The target is a hemerythrin domain-containing protein from Ignavibacteriota. The site was a helical surface and the loops beside it, offering a mix of histidines, leucines, charged residues and a proline-rich stretch.

Target sequence: MRRHPCLIALSHDHHHGLLLAQLLKKDAPPYKTLPQTTEGKIEYALNAWTHELEKHFINEEEILFPFIKGRDDILDELIVKIISEHRTLENLFVNIENADNKIEHLDKIGLALESHIRLEERELFRKIQEVFSSDELDVLEGKIEPVKPKE

The starting design was a 73-residue minibinder with two helices joined by a short loop: MSKLERELLEAIIQYFGLIAFFFRIKAAIEDVSKFGDPPIMKKAEKDLENIFKHIEEVKEEVKRLKKKVEKSQ

Folding the sequences together gives this model.
């Protein structure tokens, strides 16, 4: 089943987020196109949070979730869980520089971010398209745009 | 262990680490690339191709270091 156009922008954001998640895990190998030092990974993660992920969460919480809320009990439970995960991830990102063990803290972000994105792609987006018709979702066309990857 | 032998070990570790990294990324983006539009699929293919090229580069470095270790014995 193809992603409805209103969700494709969010899936574009998720692609970059999944790559970020793999970079932040503590067993990530040296890979020359991405930061290799802990300091470089911190800078990369904070930049991605500030310029991409924060906006992504806002798009979901302020545009998508209000539109889909109240239609289905399972979907509403997923929304509550996802919002809780947004708060957890936000706290992890803003506390990177305060962390005692930066490597373990980044690893925690990587694991949490990957699990979160998979929950959205595998459970949330699937359920949205099961509950809502394509015509209903067309109302959201143009209201959610992808956050731009940084060059 | 000699300096050269340590360099070889580190290259071998990086080689297998990059292979694991490739498959983790491939698995991680599968849902996005499977249901996405052509630009998402192209971006995912490019990212995987870049990692694969890096795997091949480290593979050649491992071969080079193996020969050096053999000559030093």
């Amino acid at each position: 089943m193809r992603r409805h156009p209103c969700l494709i922008a969010l899936s574009h954001d998720h692609h970059h987020g999944l790559l970020l998640a793999q970079l932040l895990k503590k067993d990530a190998p040296p890979y020359k196109t991405l930061p290799q030092t802990t300091e470089g990974k911190i800078e990369y993660a904070l930049n991605a949070w500030t310029h991409e992920l924060e906006k992504h969460f806002i798009n979901e919480e302020e545009i998508l979730f209000p539109f889909i809320k109240g239609r289905d009990d399972i979907l509403d439970e997923l929304i509550v869980k996802i919002i809780s995960e947004h708060r957890t991830l936000e706290n992890l990102f803003v506390n990177i520089e305060n962390a005692d063990n930066k490597i373990e803290h980044l690893d925690k972000i990587g694991l949490a971010l990957e699990s979160h994105i998979r929950l959205e792609e595998r459970e949330l987006f699937r359920k949205i398209q099961e509950v809502f018709s394509s015509d209903e979702l067309d109302v959201l066309e143009g209201k959610i745009e992808p956050v731009k990857p940084k060059e | 262990m000699s300096k050269l032998e340590r360099e070889l070990l580190e290259a071998i570790i990086q080689y297998f680490g990059l292979i694991a990294f490739f498959f983790r990324i491939k698995a991680a983006i599968e849902d996005v690339s499977k249901f996405g539009d052509p630009p998402i699929m192209k971006k995912a293919e490019k990212d995987l191709e870049n990692i694969f090229k890096h795997i091949e580069e480290v593979k050649e470095e491992v071969k080079r270091l193996k020969k050096k270790v053999e000559k030093s014995q």

Every structure and binding outcome here was computed, and none was measured. Each new design was compared with the working design, the best one up to that point.

## Design 1: positions 32 and 39

Val32→Ile + Pro39→Ala left computed binding about where it was. In the binder's first helix, Val32 had touched the target's Ser11 and Glu121, while the larger Ile32 met His14, His15, Leu18 and Glu121. Position 39, in the second helix, only grazed the target's His12 either way. Neither swap was kept.

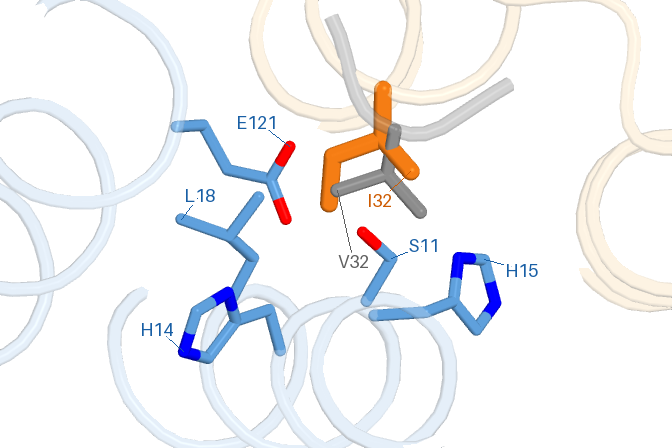
Val32→Ile near the target's Ser11, His14, His15, Leu18 and Glu121, with the old side chain gray, the new one orange and target residues blue. Throughout, dashed lines are the polar contacts of just the one model drawn; a bond that most other predictions lack is treated as absent in the text.

## Design 2: positions 18 and 24

With Leu18→Asn + Arg24→Gln, computed binding went down. The binder's Leu18 had rested against the target's Pro29 and Tyr31, but polar Asn18 reached only the proline, and the binder's Gln14 lost hold of the target's Pro30. Gln24 added a hydrogen bond to the target's Gln22, apparently too little to offset the looser fit along the loop.

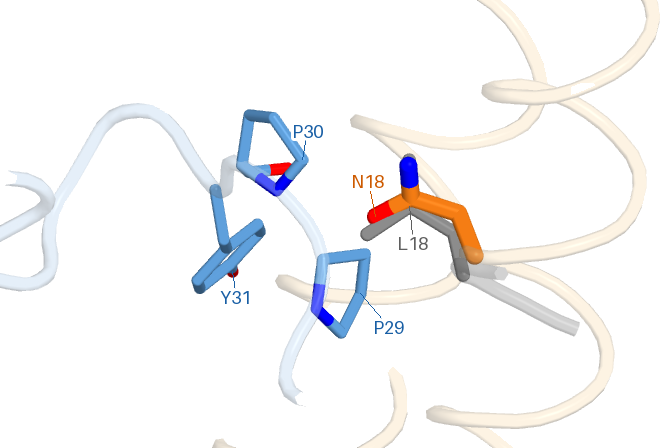
Leu18→Asn beside the target's Pro29, Pro30 and Tyr31.

## Design 3: positions 24 and 51

Arg24→Asn + Ile51→Tyr sent computed binding down sharply, and the binder could not be placed reliably. Arg24 had made only glancing contact, whereas Ile51, in the second helix, had sat against the target's Tyr31. A bulky tyrosine may not fit there, though either swap could be responsible.

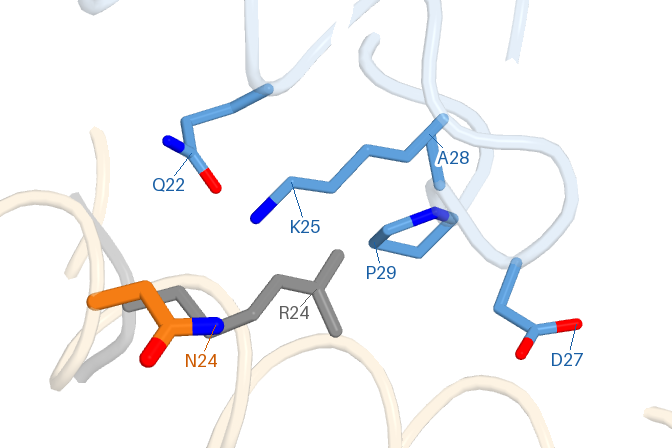
Arg24→Asn near the target's Gln22, Lys25, Asp27, Ala28 and Pro29.

## Design 4: positions 17, 18 and 24

After Gly17→Val + Leu18→Ser + Arg24→Tyr, computed binding fell a long way, leaving no trustworthy model of the complex. All three positions had been near the target's Pro29. Serine offers much less nonpolar surface than leucine, and valine needs more room than glycine, but these possible causes could not be separated.

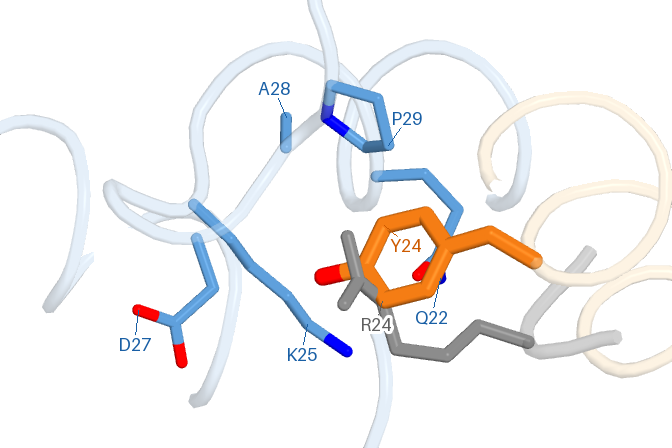
Arg24→Tyr alongside the target's Gln22, Lys25, Asp27, Ala28 and Pro29.

## Design 5: positions 18 and 29

Leu18→Tyr + Ile29→Asp brought a large drop in computed binding. The binder's position became uncertain, so only the old contacts offer clues. Its Ile29 had leaned on the target's His15 and Leu18, where a charged aspartate might be costly to bury. The new tyrosine may also have crowded the target's Pro29 and Tyr31.

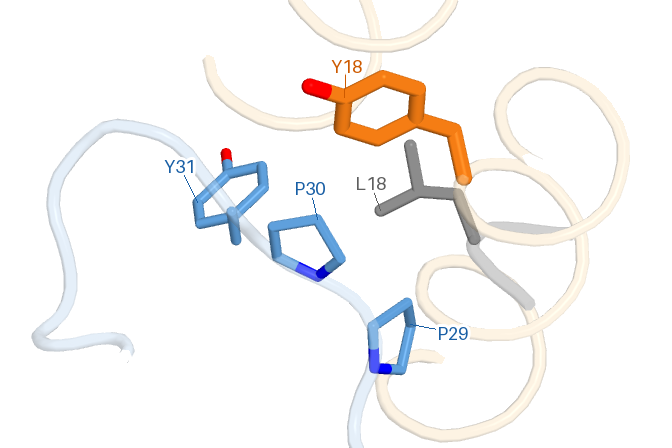
Leu18→Tyr by the target's Pro29, Pro30 and Tyr31.

## Design 6: positions 43 and 44

Computed binding went down with Lys43→Ser + Ala44→Leu, and no dependable arrangement emerged. In the second helix, Lys43 had lain against the target's His15, which Ala44 only brushed. Shortening one side chain may have removed useful packing, or enlarging the other may have forced the helices apart.

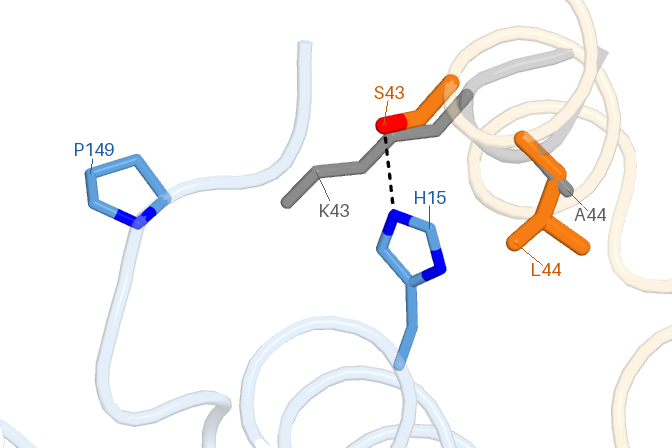
Lys43→Ser + Ala44→Leu near the target's His15 and Pro149.

## Design 7: position 43

Lys43→Met raised computed binding by a wide margin. The lysine had contacted the target's His15, and methionine nestled against His12 as well. Methionine is long and flexible like lysine but uncharged, which probably suits a place against histidine rings. Elsewhere, the binder's Arg24 gained a hydrogen bond to the target's Gln22. This became the working design.

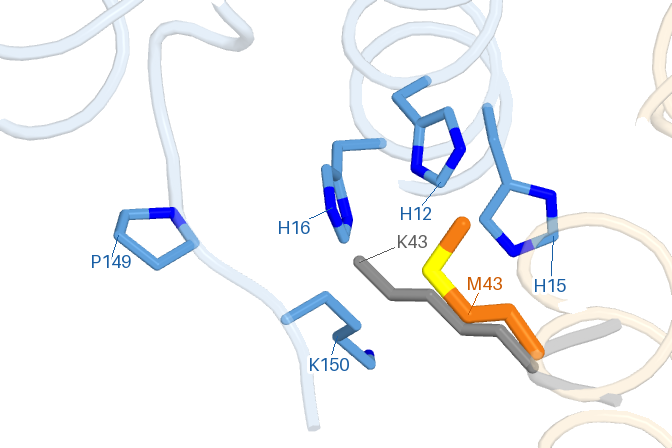
Lys43→Met with the target's His12, His15, His16, Pro149 and Lys150.

## Design 8: position 39

Pro39→Glu made no real difference to computed binding. The proline had hardly touched the target, and the glutamate formed a salt bridge with the target's Lys150. However, the binder's Asp37 lost its hydrogen bond to the target's His12, and a charge pair exposed to water often adds little. The working design stayed as it was.

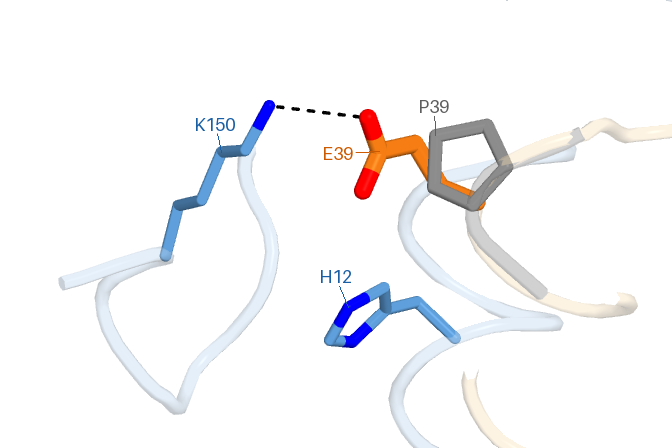
Pro39→Glu near the target's His12 and Lys150.

## Design 9: positions 21, 36 and 57

Phe21→Leu + Gly36→Trp + Glu57→Tyr lowered computed binding. Leu21 kept the phenylalanine's target partners, Gln22, Pro29 and Tyr31, and added Leu23. Trp36, in the binder's loop, spread over the target's Ser11, His15, Leu18 and Glu121, while Tyr57 gave up a salt bridge to the target's Lys32. The extra contacts apparently did not make up for losing that bridge or the ring at position 21.

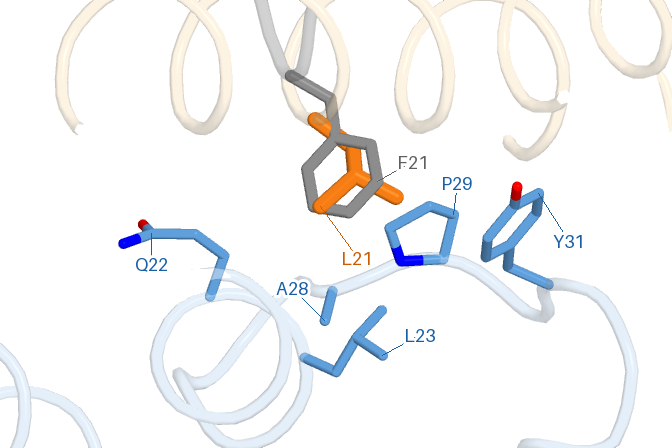
Phe21→Leu among the target's Gln22, Leu23, Pro29 and Tyr31.

## Design 10: positions 35, 39 and 54

With Phe35→Ser + Pro39→Glu + His54→Asn, computed binding went up. Ser35 lost contact with the target's Met1 but kept the backbone-to-backbone hydrogen bond with Arg3, which needs no large side chain. Asn54 preserved the histidine's contacts with the target's Tyr31 and Lys32, and Glu39 touched Lys150.

Pro39→Glu alone had been neutral, so the other swaps or the combination probably mattered, but the contacts do not show why. All three joined the working design.

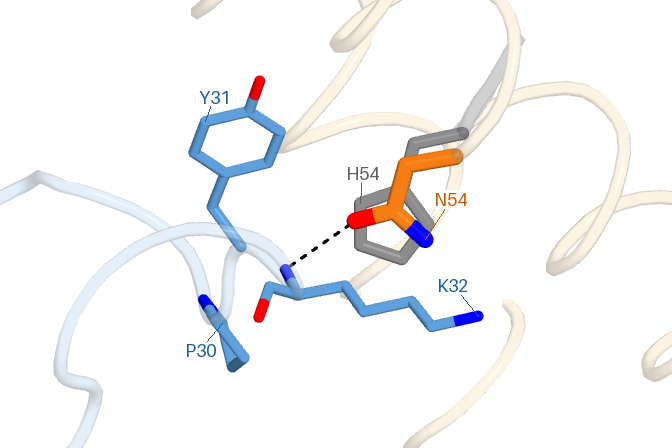
His54→Asn beside the target's Pro30, Tyr31 and Lys32.

## Design 11: positions 28, 36 and 39

Ala28→Ser + Gly36→Gln + Glu39→Ala took computed binding down. Ser28 hydrogen-bonded to the target's Gln22, which alanine had simply touched. Gln36 reached the target's Arg2, and Ala39 all but let go of Lys150. The binder's Ser35 also lost its backbone bond to the target's Arg3, perhaps because replacing the flexible glycine next door changed the turn.

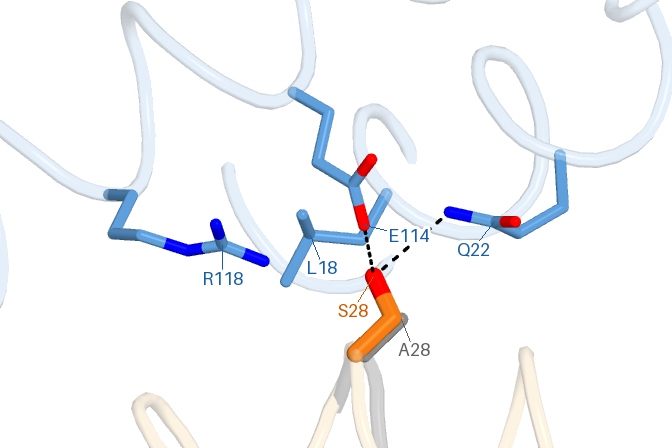
Ala28→Ser near the target's Leu18, Gln22, Glu114 and Arg118.

## Design 12: position 21

Phe21→Ser, on its own, cut computed binding steeply. The ring had spanned the target's Gln22, Pro29 and Tyr31. Serine hydrogen-bonded to Tyr31 but no longer reached Gln22, and the binder's Ile51 lost contact with that tyrosine. A small polar group seems a poor substitute for a broad nonpolar face here.

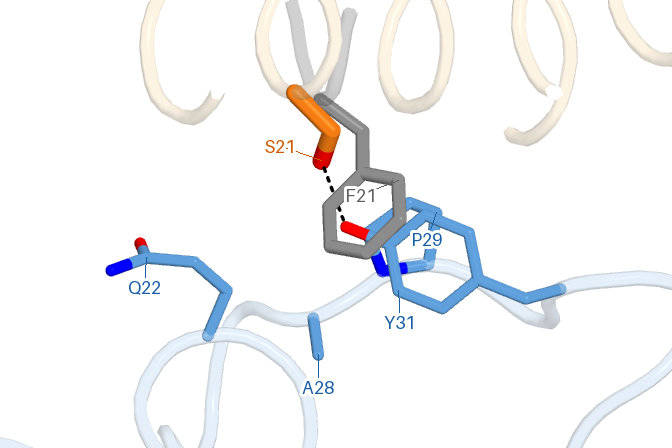
Phe21→Ser with the target's Gln22, Ala28, Pro29 and Tyr31.

## Design 13: positions 21, 28 and 36

A large fall in computed binding followed Phe21→His + Ala28→Tyr + Gly36→Ser, and the binder found no convincing placement. Histidine is smaller and more polar than the phenylalanine that had met the target's Pro29 and Tyr31. Tyrosine needs far more space than the alanine beside the target's Gln22. Either could have hurt, as could losing the loop glycine.

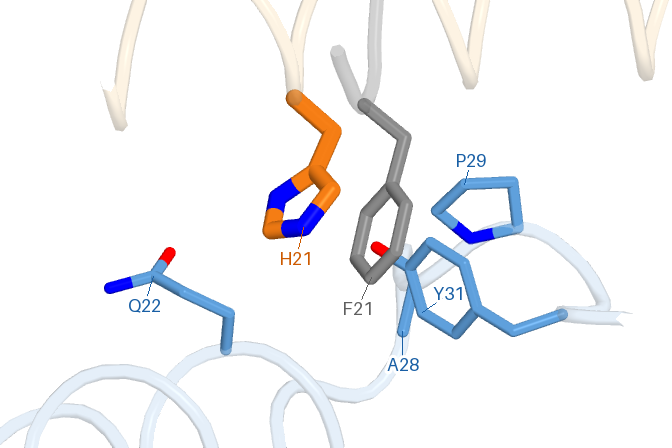
Phe21→His near the target's Gln22, Ala28, Pro29 and Tyr31.

## Design 14: position 52

Computed binding held steady with Phe52→Ala. Neither side chain at this second-helix position made lasting contact with the target, which probably explains why removing a whole ring mattered so little. The swap was not carried forward.

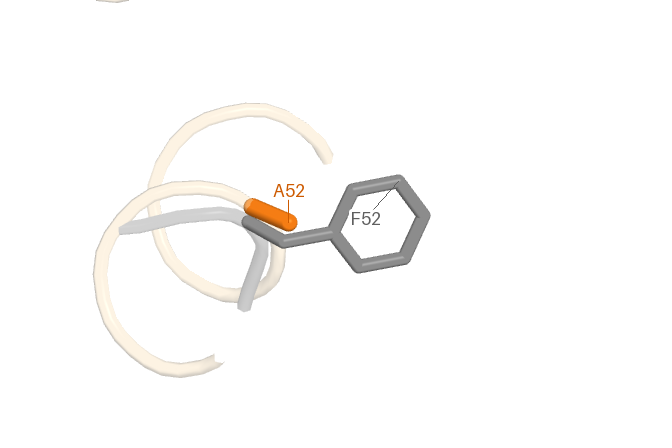
Phe52→Ala, with no target residue close enough to be drawn.

## Design 15: positions 18 and 21

Leu18→Ile + Phe21→Trp drove computed binding far down. Trp21 retained the old contacts and extended to the target's Leu23 and Leu34. Yet Ile18 lost the target's Pro29, and the binder's Gln14 lost its hydrogen bond to the backbone of the target's Pro30. Both swaps were hydrophobic, which suggests that this loop is particular about shape.

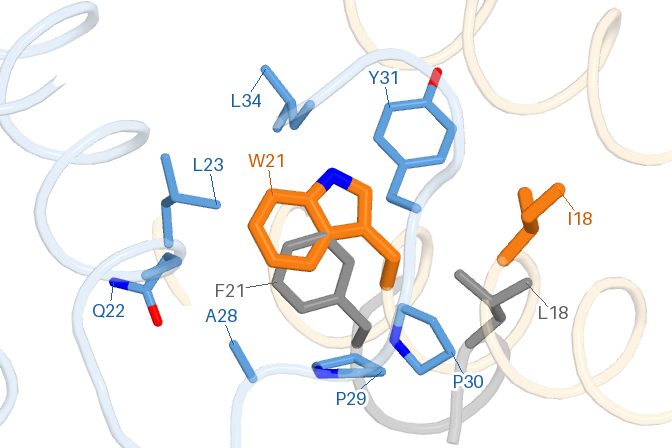
Phe21→Trp + Leu18→Ile by the target's Gln22, Leu23, Pro29, Pro30, Tyr31 and Leu34.

## Design 16: positions 29 and 47

Ile29→Phe + Asp47→Glu pushed computed binding up. Where Ile29 had touched only the target's His15, Phe29 also covered Leu18 and Leu19, natural partners for a nonpolar ring. Asp47 had hydrogen-bonded to the target's His15, while the longer Glu47 lay against Leu19 and Tyr31 and hydrogen-bonded to the tyrosine. Either swap or both may have helped, and both entered the working design.

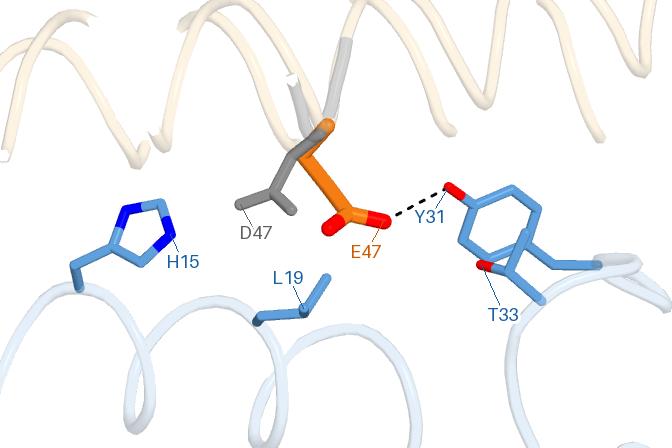
Asp47→Glu near the target's His15, Leu19, Tyr31 and Thr33.

## Design 17: positions 31, 50 and 51

Under Asp31→Gln + Asn50→Met + Ile51→Val, computed binding declined. Neutral Gln31 touched the target's Arg118 but gave up the aspartate's salt bridge to Arg122. Met50 reached the target's Thr33, and Val51 stayed against Tyr31, though the binder's Glu47 no longer lay against that ring. The missing charge pair is a plausible cause, but it was not tested alone.

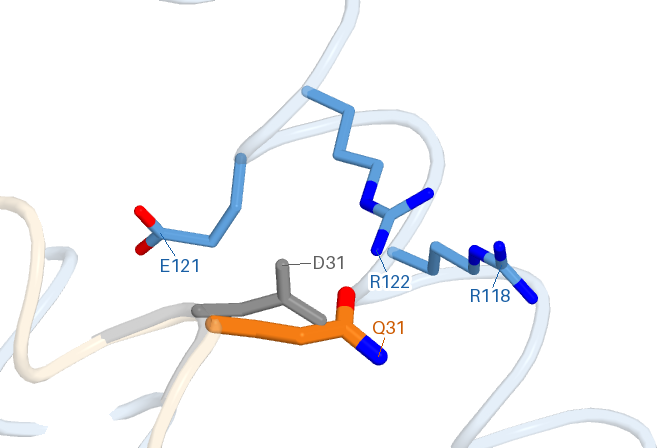
Asp31→Gln with the target's Arg118, Glu121 and Arg122.

## Design 18: position 28

Ala28→Tyr was enough to bring computed binding down heavily. The alanine had only skimmed the target's Leu18, Gln22 and Glu114. Tyrosine pressed against that leucine, and the binder's Phe29 lost both the target's Leu18 and Leu19. The large ring probably displaced a neighbor that had fitted better.

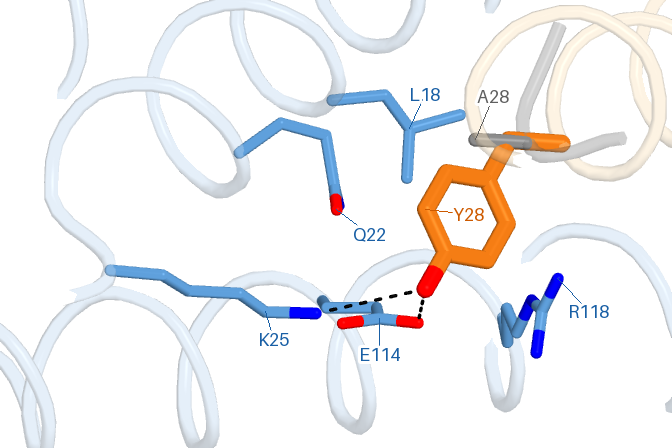
Ala28→Tyr among the target's Leu18, Gln22, Lys25, Glu114 and Arg118.

## Design 19: position 34

Lys34→Ala left computed binding essentially unchanged. Near the end of the first helix, both side chains merely brushed the start of the target chain, so there was probably little to lose. The swap was not kept.

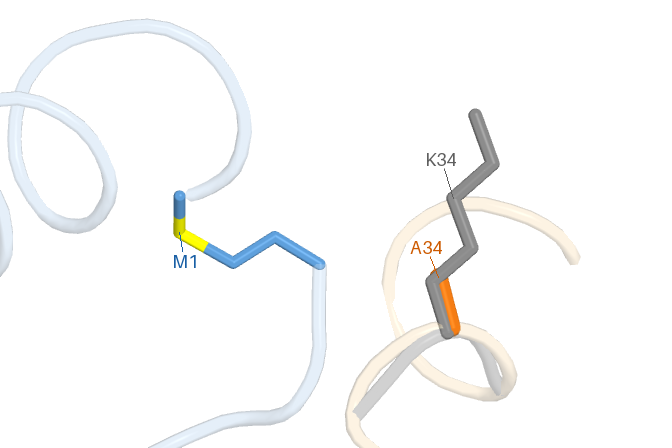
Lys34→Ala near the target's Met1.

## The final design

The best overall was design 16, carrying Ile29→Phe + Phe35→Ser + Pro39→Glu + Lys43→Met + Asp47→Glu + His54→Asn. Its computed binding was far above that of the start, and its interface was predicted with confidence.

Final sequence: MSKLERELLEAIIQYFGLIAFFFRIKAAFEDVSKSGDPEIMKMAEKELENIFKNIEEVKEEVKRLKKKVEKSQ

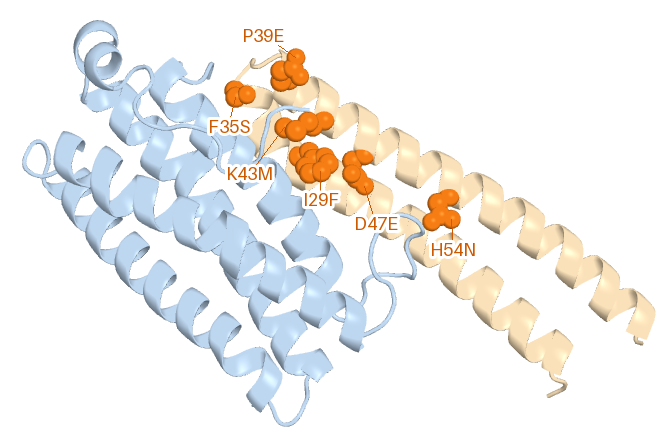
The whole final complex, with the target pale blue, the binder pale orange and the side chains that differ from the start as orange spheres.

## What this target wants

The predictions favor close nonpolar packing in two regions. At the target's Pro29 and Tyr31, they favor the binder's Leu18, Phe21 and Ile51, with the clearest evidence for Phe21. Along the target's helix from His12 to Leu19, they favor a long, uncharged methionine at binder position 43, the largest gain from a single swap. A phenylalanine at 29 and a glutamate at 47 reaching the target's Tyr31 were favored as a pair.

Polar contacts surrounded this packing in the best model. The binder's Asp31 and Glu57 paired with the target's Arg122 and Lys32, and its Gln14, Ser35 and Asn54 bonded to the target's backbone. Their individual worth was not established. Binder positions 34, 39 and 52 looked tolerant.

The predictions argue against a small polar residue at binder position 21 and a bulky one at 28. Less directly, they discourage replacing the binder's Leu18 or Gly36, placing a charge at 29, or removing its salt bridges. Above all, they disfavor adding a new contact at the expense of packing that already fits.